Substitutions in a nanobody designed against a TfoX N-terminal domain-containing protein

The starting design was a nanobody (VHH) that rested all three of its CDR loops on a mostly helical surface of the target, a TfoX N-terminal domain-containing protein from Bacteroidota. All structures and effects on binding described here were predicted by computation, and none was measured.

Target sequence: MAYDEDLEKRLDAALNVFQKSISNYLSKKKMFGGLAIMYKGKMTVGIVKNDLMVRVVEGKMKDILKMDSVRPMDFTNRPLKEFIYVSSDGFKTEEELQNWIELGIEHAQNKLKQ

Starting nanobody sequence: EVQLVESGGGLVQPGGSLRLSCAASGFTGNGLPVIHWVRRAPGKGEELVARLNTFRGSTYYADSVKGRFTISADISKNTAYLQMNSLRVEDTAVYYCARGFAFGGIRGGLDGIDHWGQGTLVTVSS

Computed backbone of the complex, before any changes:
């Protein structure tokens, strides 16, 4: 196991708060030693070890990166523009976790319309 | 860039109805993740009238409009609506559509709004 199974249970519960037009298109996918939640085939959020990985639309990245619990995902020589990691201090409550998932779903919706 | 354009305002008699629309454009994907309708009456500050989180379907209504106004959205058209029934003279105001972040809905109020429309005038008068 390369990811937090208790966090997975919290994600499973959080997916039930979304209306049917959203939740009908959510699925889980194991990938790269982690877990990702997919919306219509696009990654939204994922679990890597104990952290939440979130896709965030580019226009929101500046404000989101100001948060203490957030750091950019740096892969190879350059940061990925639309990826962040969130430490557990950033999703202590179920409402906070739900809000991160909403940002990831928003990103997926934007990609599907491109 | 994102633009929000309101329409559907006008002159209506007390007890009448109007449906406001808010069309979001200039972006790809969901342009209305959290939608606010805000009004400003002459000589008064801003009042949050209604809010809709389009992911959860949860709503908020100001006490002054509860039971009379209904917020909704058609995400496929990137359009939000405010159905206003049983209108009163005190509903006279410029109505603004506004969009927010997902986090903006946690605290309530006007926090987290990142774009505003230009407004549409609603006049309720004999």
């Amino acid at each position: 196991m390369a990811y937090d199974e208790d966090l997975e249970k919290r994600l499973d519960a959080a997916l039930n708060v979304f209306q049917k037009s959203i939740s009908n298109y959510l699925s889980k996918k194991k990938m790269f030693g982690g877990l990702a939640i997919m919306y219509k085939g696009k990654m939204t959020v994922g679990i890597v070890k104990n952290d939440l990985m979130v896709r965030v639309v580019e226009g929101k990245m500046k404000d989101i990166l100001k948060m203490d619990s957030v750091r950019p995902m740096d892969f190879t020589n350059r940061p990925l523009k639309e990826f962040i990691y969130v430490s557990s201090d950033g999703f202590k409550t179920e409402e906070e976790l739900q809000n991160w998932i909403e940002l990831g779903i928003e990103h997926a919706q934007n990609k599907l319309k491109q | 860039e994102v633009q929000l354009v309101e329409s559907g305002g006008g002159l209506v008699q007390p007890g009448g109805s109007l449906r406001l629309s808010c069309a979001a454009s200039g972006f790809t994907g969901n342009g209305l993740p959290v939608i606010h309708w805000v009004r400003r009456a002459p000589g008064k500050g801003e009042e949050l009238v209604a809010r809709l989180n389009t992911f959860r379907g949860s709503t908020y209504y100001a006490d002054s409009v509860k039971g009379r106004f209904t917020i909704s959205a058609d995400i496929s058209k990137n359009t939000a609506y405010l159905q206003m029934n049983s209108l009163r003279v005190e509903d006279t105001a410029v109505y603004y559509c506004a969009r927010g972040f997902a986090f903006g809905g946690i605290r309530g109020g006007l926090d987290g709004i990142d774009h505003w429309g230009q407004g549409t005038l609603v006049t309720v008068s004999s």

Residues are numbered sequentially along each chain, without an antibody numbering scheme. In CDR2, Phe55 lay against target Phe18, Glu102, Ile105 and Glu106, and its backbone was hydrogen-bonded to that of target Gln19. Binder Asn53 hydrogen-bonded to target Glu102, while binder Arg56 formed a salt bridge with the same glutamate and also contacted target Phe18, Gln98 and Asn99. In CDR1, Thr28 and Asn30 made hydrogen bonds around target Gln109 and Asn110. In CDR3, Arg99 paired with target Glu106 but sat near the like-charged Lys60. Binder Phe101 leaned on that lysine, and binder Phe103 on target Ile64 and Trp100. Each step modified the best design so far, called the template, and was compared with it.

In step 1, Phe55Lys with Phe101Thr ranked far lower than the starting design. The variant could not be placed reliably on the target, so its contacts were unknown. Both substitutions removed aromatic rings from the interface, and losing their packing probably contributed.

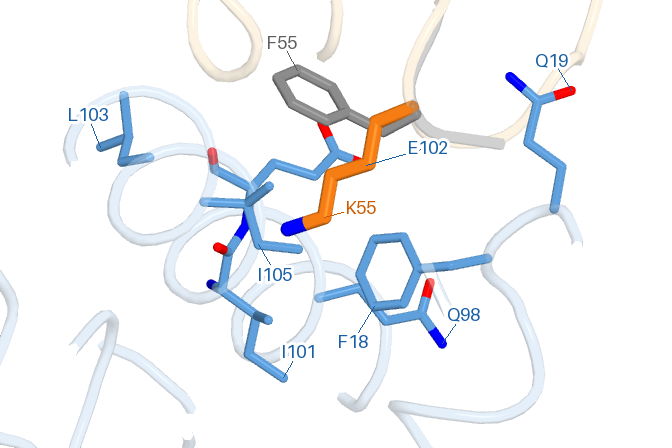
Phe55Lys laid onto the template's pose near target Phe18, Gln19, Glu102 and Ile105, with the old side chain gray, the new one orange and target residues blue. Here and below, any dashes link polar atoms that lie close in one sampled model; the text counts only contacts that most of the models share.

Step 2 combined Asn30Asp and Phe55His and left the ranking about unchanged. Binder Asp30 kept the hydrogen bond to target Gln109, although CDR1 lost its backbone bonds to target Asn110. Binder His55 preserved the backbone pairing with target Gln19, nestled against Phe18, Ile22 and Glu102, and hydrogen-bonded to that glutamate. A flat, partly polar ring thus seemed an adequate stand-in for phenylalanine. Neither substitution was carried forward.

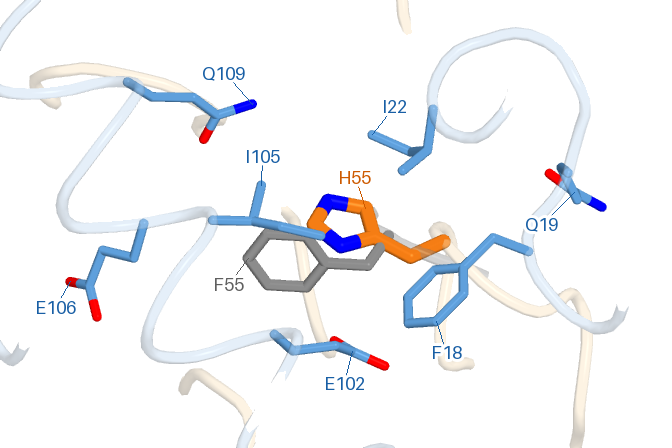
Phe55His beside target Phe18, Gln19, Ile22 and Glu102.

Gly29Gln and Phe55Val, in step 3, came out behind in the prediction. No dependable pose emerged. Binder Gly29 had only grazed target Asn110 and Lys113, whereas Phe55 had been well packed. A short, branched valine may be unable to cover the same surface as a ring, though the glutamine could also have been responsible.

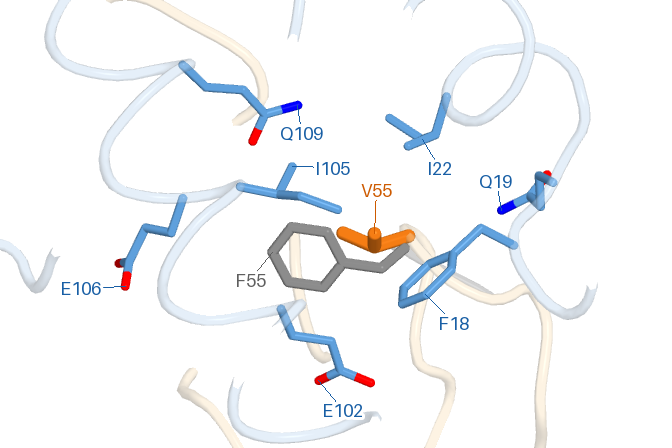
Phe55Val with target Phe18, Glu102, Ile105 and Glu106.

Step 4 introduced Val34Tyr and Ala102Pro, a large predicted gain. Binder Val34 had made no lasting contact, but the longer tyrosine reached target Glu102, packing against it and forming a hydrogen bond. Binder Ala102 had merely brushed target Asn99, whereas proline settled against target Asn99 and Leu103 and may also have stiffened CDR3. The gain, which could not be divided between the substitutions, came even though binder Arg99 lost its salt bridge. This variant became the template.

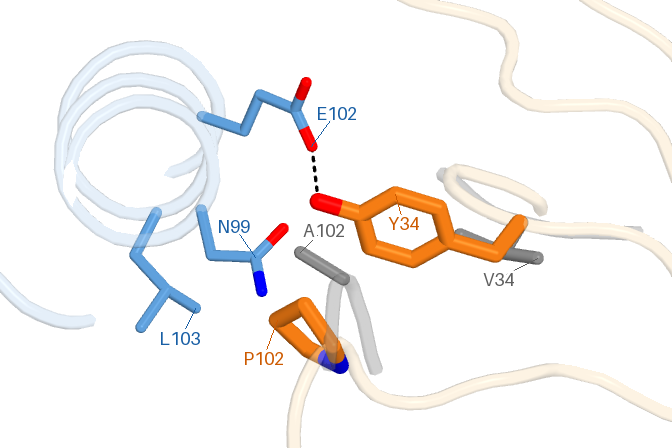
Ala102Pro and Val34Tyr with target Asn99, Glu102 and Leu103.

In step 5, Phe55Lys, Gly57His and Pro102Leu were predicted to weaken binding greatly. The complex was too uncertain to inspect. The variant gave up both the CDR2 ring and the CDR3 proline, and added bulk where binder Gly57 had skimmed target Gln19. Any of these could have mattered, although lysine at position 55 had again accompanied a severe drop.

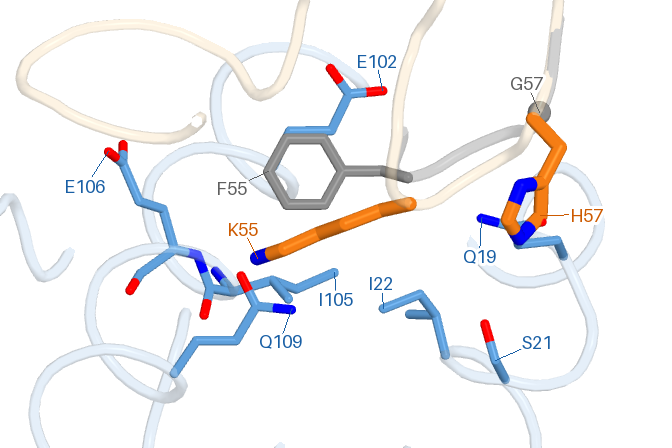
Phe55Lys and Gly57His laid onto the template's pose near target Gln19, Ser21, Ile22 and Glu102.

Step 6, Phe103Leu with Gly104Tyr, was computed to be unfavorable. In the template, binder Phe103 lay on a hydrophobic patch formed by target Met67, Trp100 and Leu103. Its replacement met target Ile64 instead, while the new tyrosine packed against target Asp63 and Met67 and bonded to the Asp63 backbone. The nanobody shifted, and binder Phe101 and Pro102 lost some packing. Making room for the tyrosine may have cost more than its contacts returned.

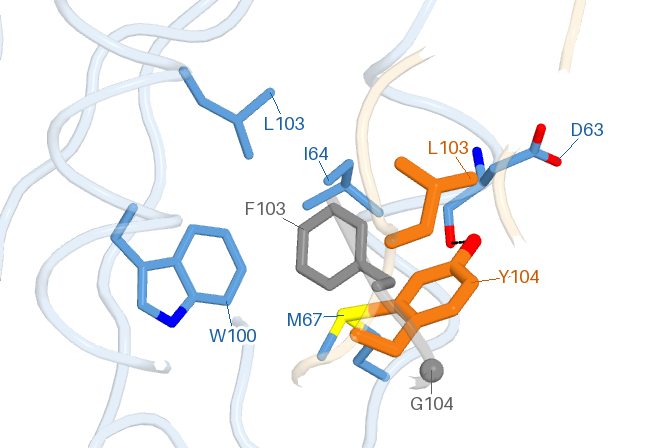
Phe103Leu and Gly104Tyr with target Asp63, Ile64, Met67 and Trp100.

Pro33Asp and Arg99Glu made no appreciable difference to the prediction in step 7, and the template was retained. Binder Pro33 had been at the fringe of the interface, and aspartate there placed a negative charge near target Glu106. New hydrogen bonds from binder Asn30 may have offset that repulsion and some lost CDR3 packing. Neither arginine nor glutamate at binder position 99 engaged the target consistently, which may explain why the charge reversal was tolerated.

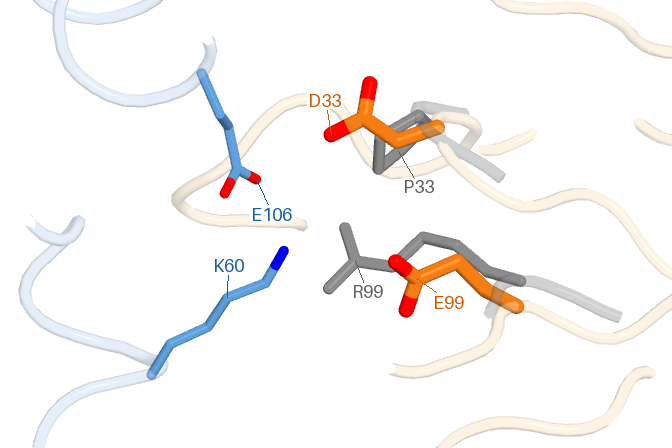
Pro33Asp and Arg99Glu with target Lys60 and Glu106.

In step 8, Phe101Ile and Phe103Val ranked higher, and both were carried forward. Binder Phe101 had lain against target Lys60 and Ile64, but isoleucine packed along target Glu102, Leu103 and Glu106. Glutamate has a nonpolar stretch below its charged tip, so this surface can suit a compact aliphatic side chain. Binder Val103 still touched target Met67 and Trp100. The pair prevailed although binder Pro102 lost its packing and binder Asp114 came near the like-charged target Glu106.

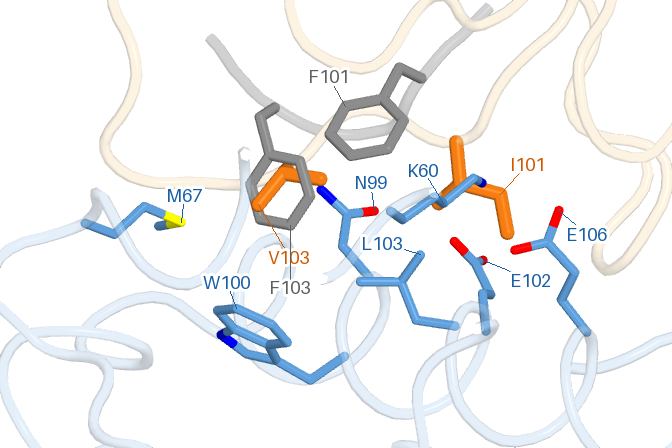
Phe103Val and Phe101Ile with target Met67, Trp100, Glu102, Leu103 and Glu106.

Step 9 brought Gly31Pro, Val103Leu and Ile106Arg, which together were predicted to strengthen binding and gave the next template. The longer leucine exchanged valine's contacts for target Ile64 and Lys60, whose hydrocarbon stem also offers a packing surface. Binder position 31 had no stable contact before or after, and binder Arg106 only brushed target Met67, where isoleucine had made no steady contact. The leucine was the most visible change, but it had also appeared in step 6, so its value probably depended on its neighbors.

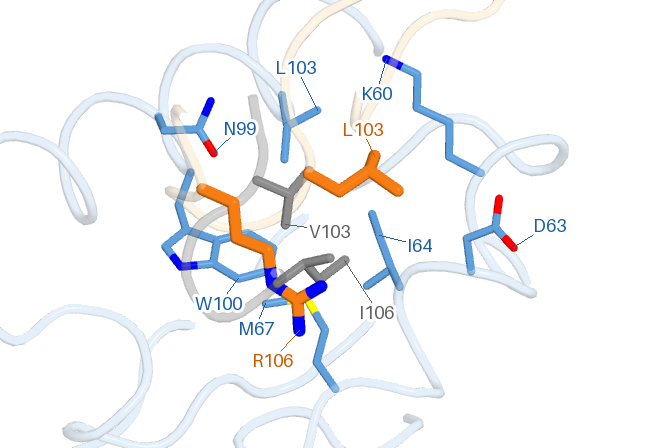
Val103Leu and Ile106Arg with target Lys60, Ile64, Met67 and Trp100.

Ile101Asn with Pro102His produced a large predicted loss in step 10. The polar asparagine kept none of the isoleucine's packing. Histidine reached target Leu103, but the backbone hydrogen bonds that binder Pro102 and Gly104 had made to target Asn99 disappeared. CDR3 appeared to have lost both a nonpolar anchor and the shape that presented its backbone to the target.

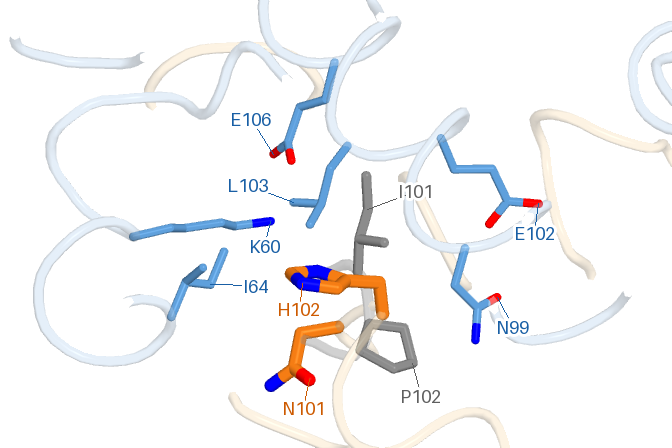
Pro102His and Ile101Asn with target Asn99, Glu102, Leu103 and Glu106.

Step 11 paired Thr28Tyr with Pro102Val and came out far behind in the prediction. Binder Thr28 had fitted against target Asn110 and Lys113, whereas the bulkier tyrosine scarcely met Asn110. Valine touched target Leu103, and its backbone bonded to target Lys60 in place of Asn99. Binder Ile101, though unchanged, lost its packing, suggesting that the proline had helped to position it.

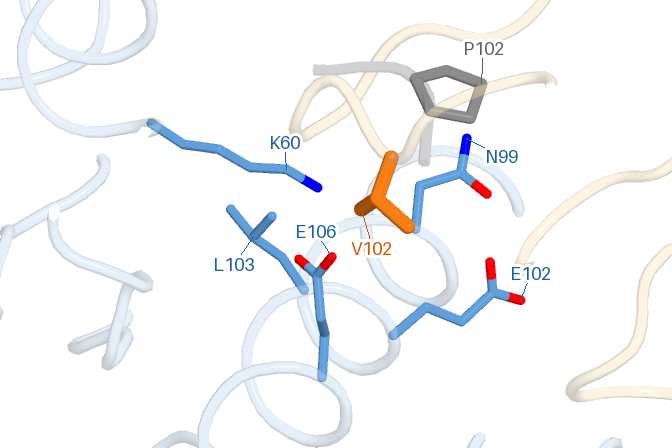
Pro102Val with target Lys60, Asn99 and Leu103.

In step 12, Thr28Asn and Pro102Met ranked far below the template. Asparagine made only glancing contact with target Asn110. Methionine spread across target Met67, Asn99 and Trp100, but the proline's backbone bond was gone, the pose moved, and binder Ile101 left its site for target Lys60. Added hydrophobic contact at position 102 apparently did not make up for the rearrangement.

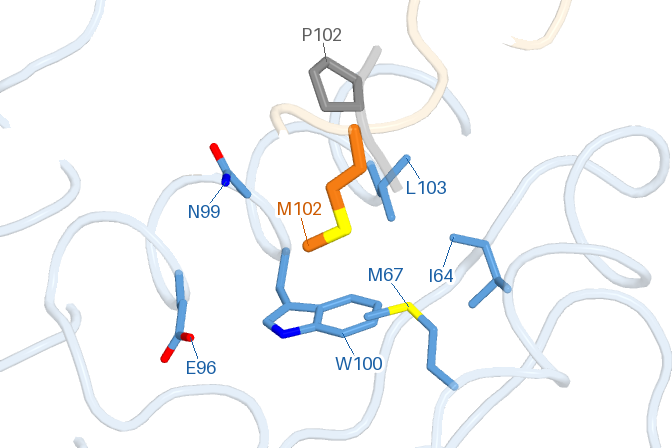
Pro102Met with target Met67, Asn99 and Trp100.

Pro102Leu and Gly105Arg, in step 13, were computed to be strongly unfavorable. Both original residues had hydrogen-bonded to target Asn99 through their backbones. Proline restricts a loop and glycine permits unusual turns, so replacing them may have altered its shape, but there was no trustworthy pose to confirm this.

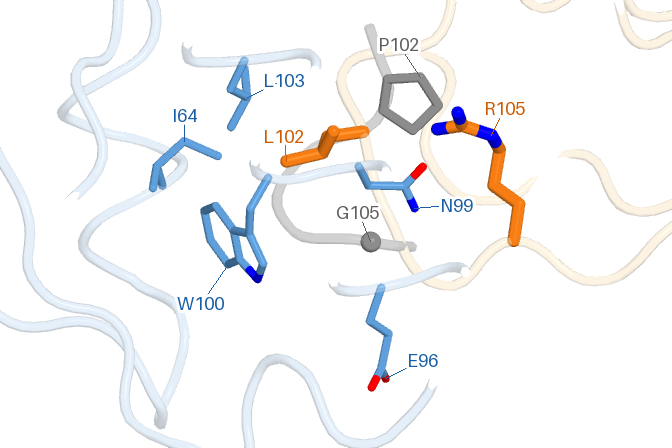
Pro102Leu and Gly105Arg with target Glu96, Asn99, Trp100 and Leu103.

Step 14, Asn53His with Ile101His, was predicted to weaken binding sharply. The variant's placement was unresolved. Binder Asn53 and Ile101 had both contacted target Glu102, by hydrogen bonding and packing respectively, and histidine rings may have fitted poorly into that closely surrounded site.

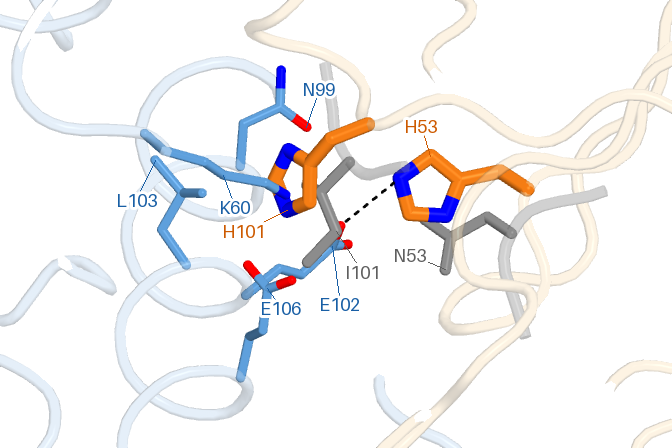
Ile101His and Asn53His with target Glu102, Leu103 and Glu106.

In step 15, Gly29Ser, Leu103Ser and Gly104Phe ranked much lower. Binder Ser29 gained packing and a hydrogen bond at target Asn110, but the small, polar Ser103 lost the leucine's hold on target Lys60 and Ile64. Phenylalanine covered target Asp63, Ile64 and Met67 without keeping the glycine's backbone bond to Asn99, and binder Ile101 lost part of its packing. As in step 6, an aromatic residue at position 104 found contacts while its neighbors lost theirs.

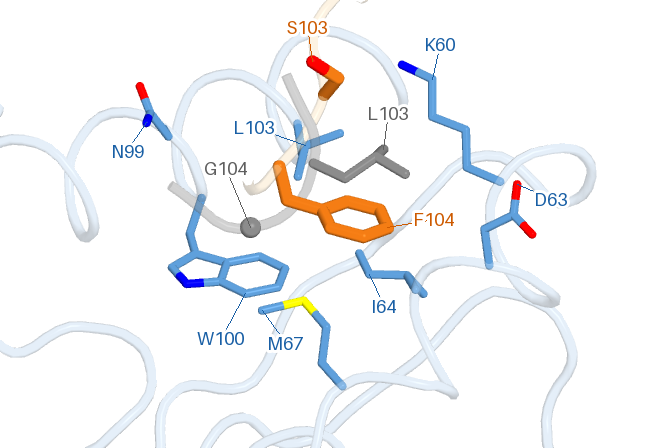
Gly104Phe and Leu103Ser with target Lys60, Asp63, Ile64, Met67 and Asn99.

Step 16 combined Gly29Trp and Leu103Thr, for a large predicted loss. Tryptophan found no stable partner, and threonine only skimmed target Met67 and Glu96. The nanobody moved, bringing binder Pro31 and Leu32 into contact but separating binder Tyr34 from target Glu102. Either the added bulk in CDR1 or the missing leucine could have prompted the shift.

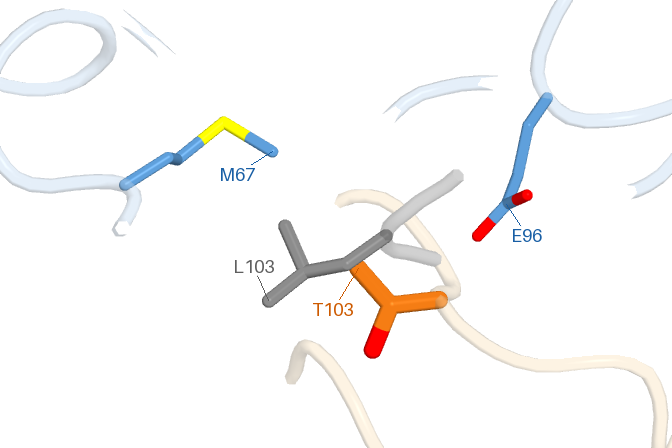
Leu103Thr near target Met67 and Glu96, with the template laid onto the variant's pose.

The best design overall was that of step 9, which ranked far higher than the start and had a confidently predicted interface. Relative to the start, it carried Gly31Pro, Val34Tyr, Phe101Ile, Ala102Pro, Phe103Leu and Ile106Arg.

Final nanobody sequence: EVQLVESGGGLVQPGGSLRLSCAASGFTGNPLPYIHWVRRAPGKGEELVARLNTFRGSTYYADSVKGRFTISADISKNTAYLQMNSLRVEDTAVYYCARGIPLGGRRGGLDGIDHWGQGTLVTVSS

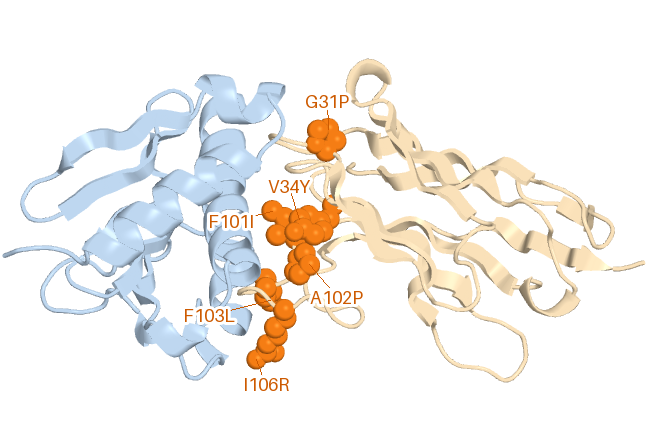
The whole final complex, with the target pale blue, the binder pale orange and side chains that differ from the start as orange spheres.

The predictions favored a binder that surrounded target Glu102, with hydrogen bonds from Tyr34 and Asn53, a salt bridge from Arg56, and a flat ring at position 55 that also reached target Phe18 and Ile22. In CDR3 they favored a compact aliphatic residue at 101 against target Glu102, Leu103 and Glu106, proline at 102, and a hydrophobic residue at 103 near target Lys60 and Ile64. Glycines at binder positions 104 and 105 offered their backbones to target Asn99, while binder Thr28 and Asn30 covered the edge around target Gln109 and Asn110.

Because substitutions were always made in groups, these preferences remained inferences. The predictions argued against lysine or valine at binder position 55, polar residues at 101 or 103, replacing the proline at 102, and bulky side chains in place of Gly29, Gly104 or Gly105. New contacts generally brought no predicted benefit when they came at the expense of those around target Glu102 and Asn99.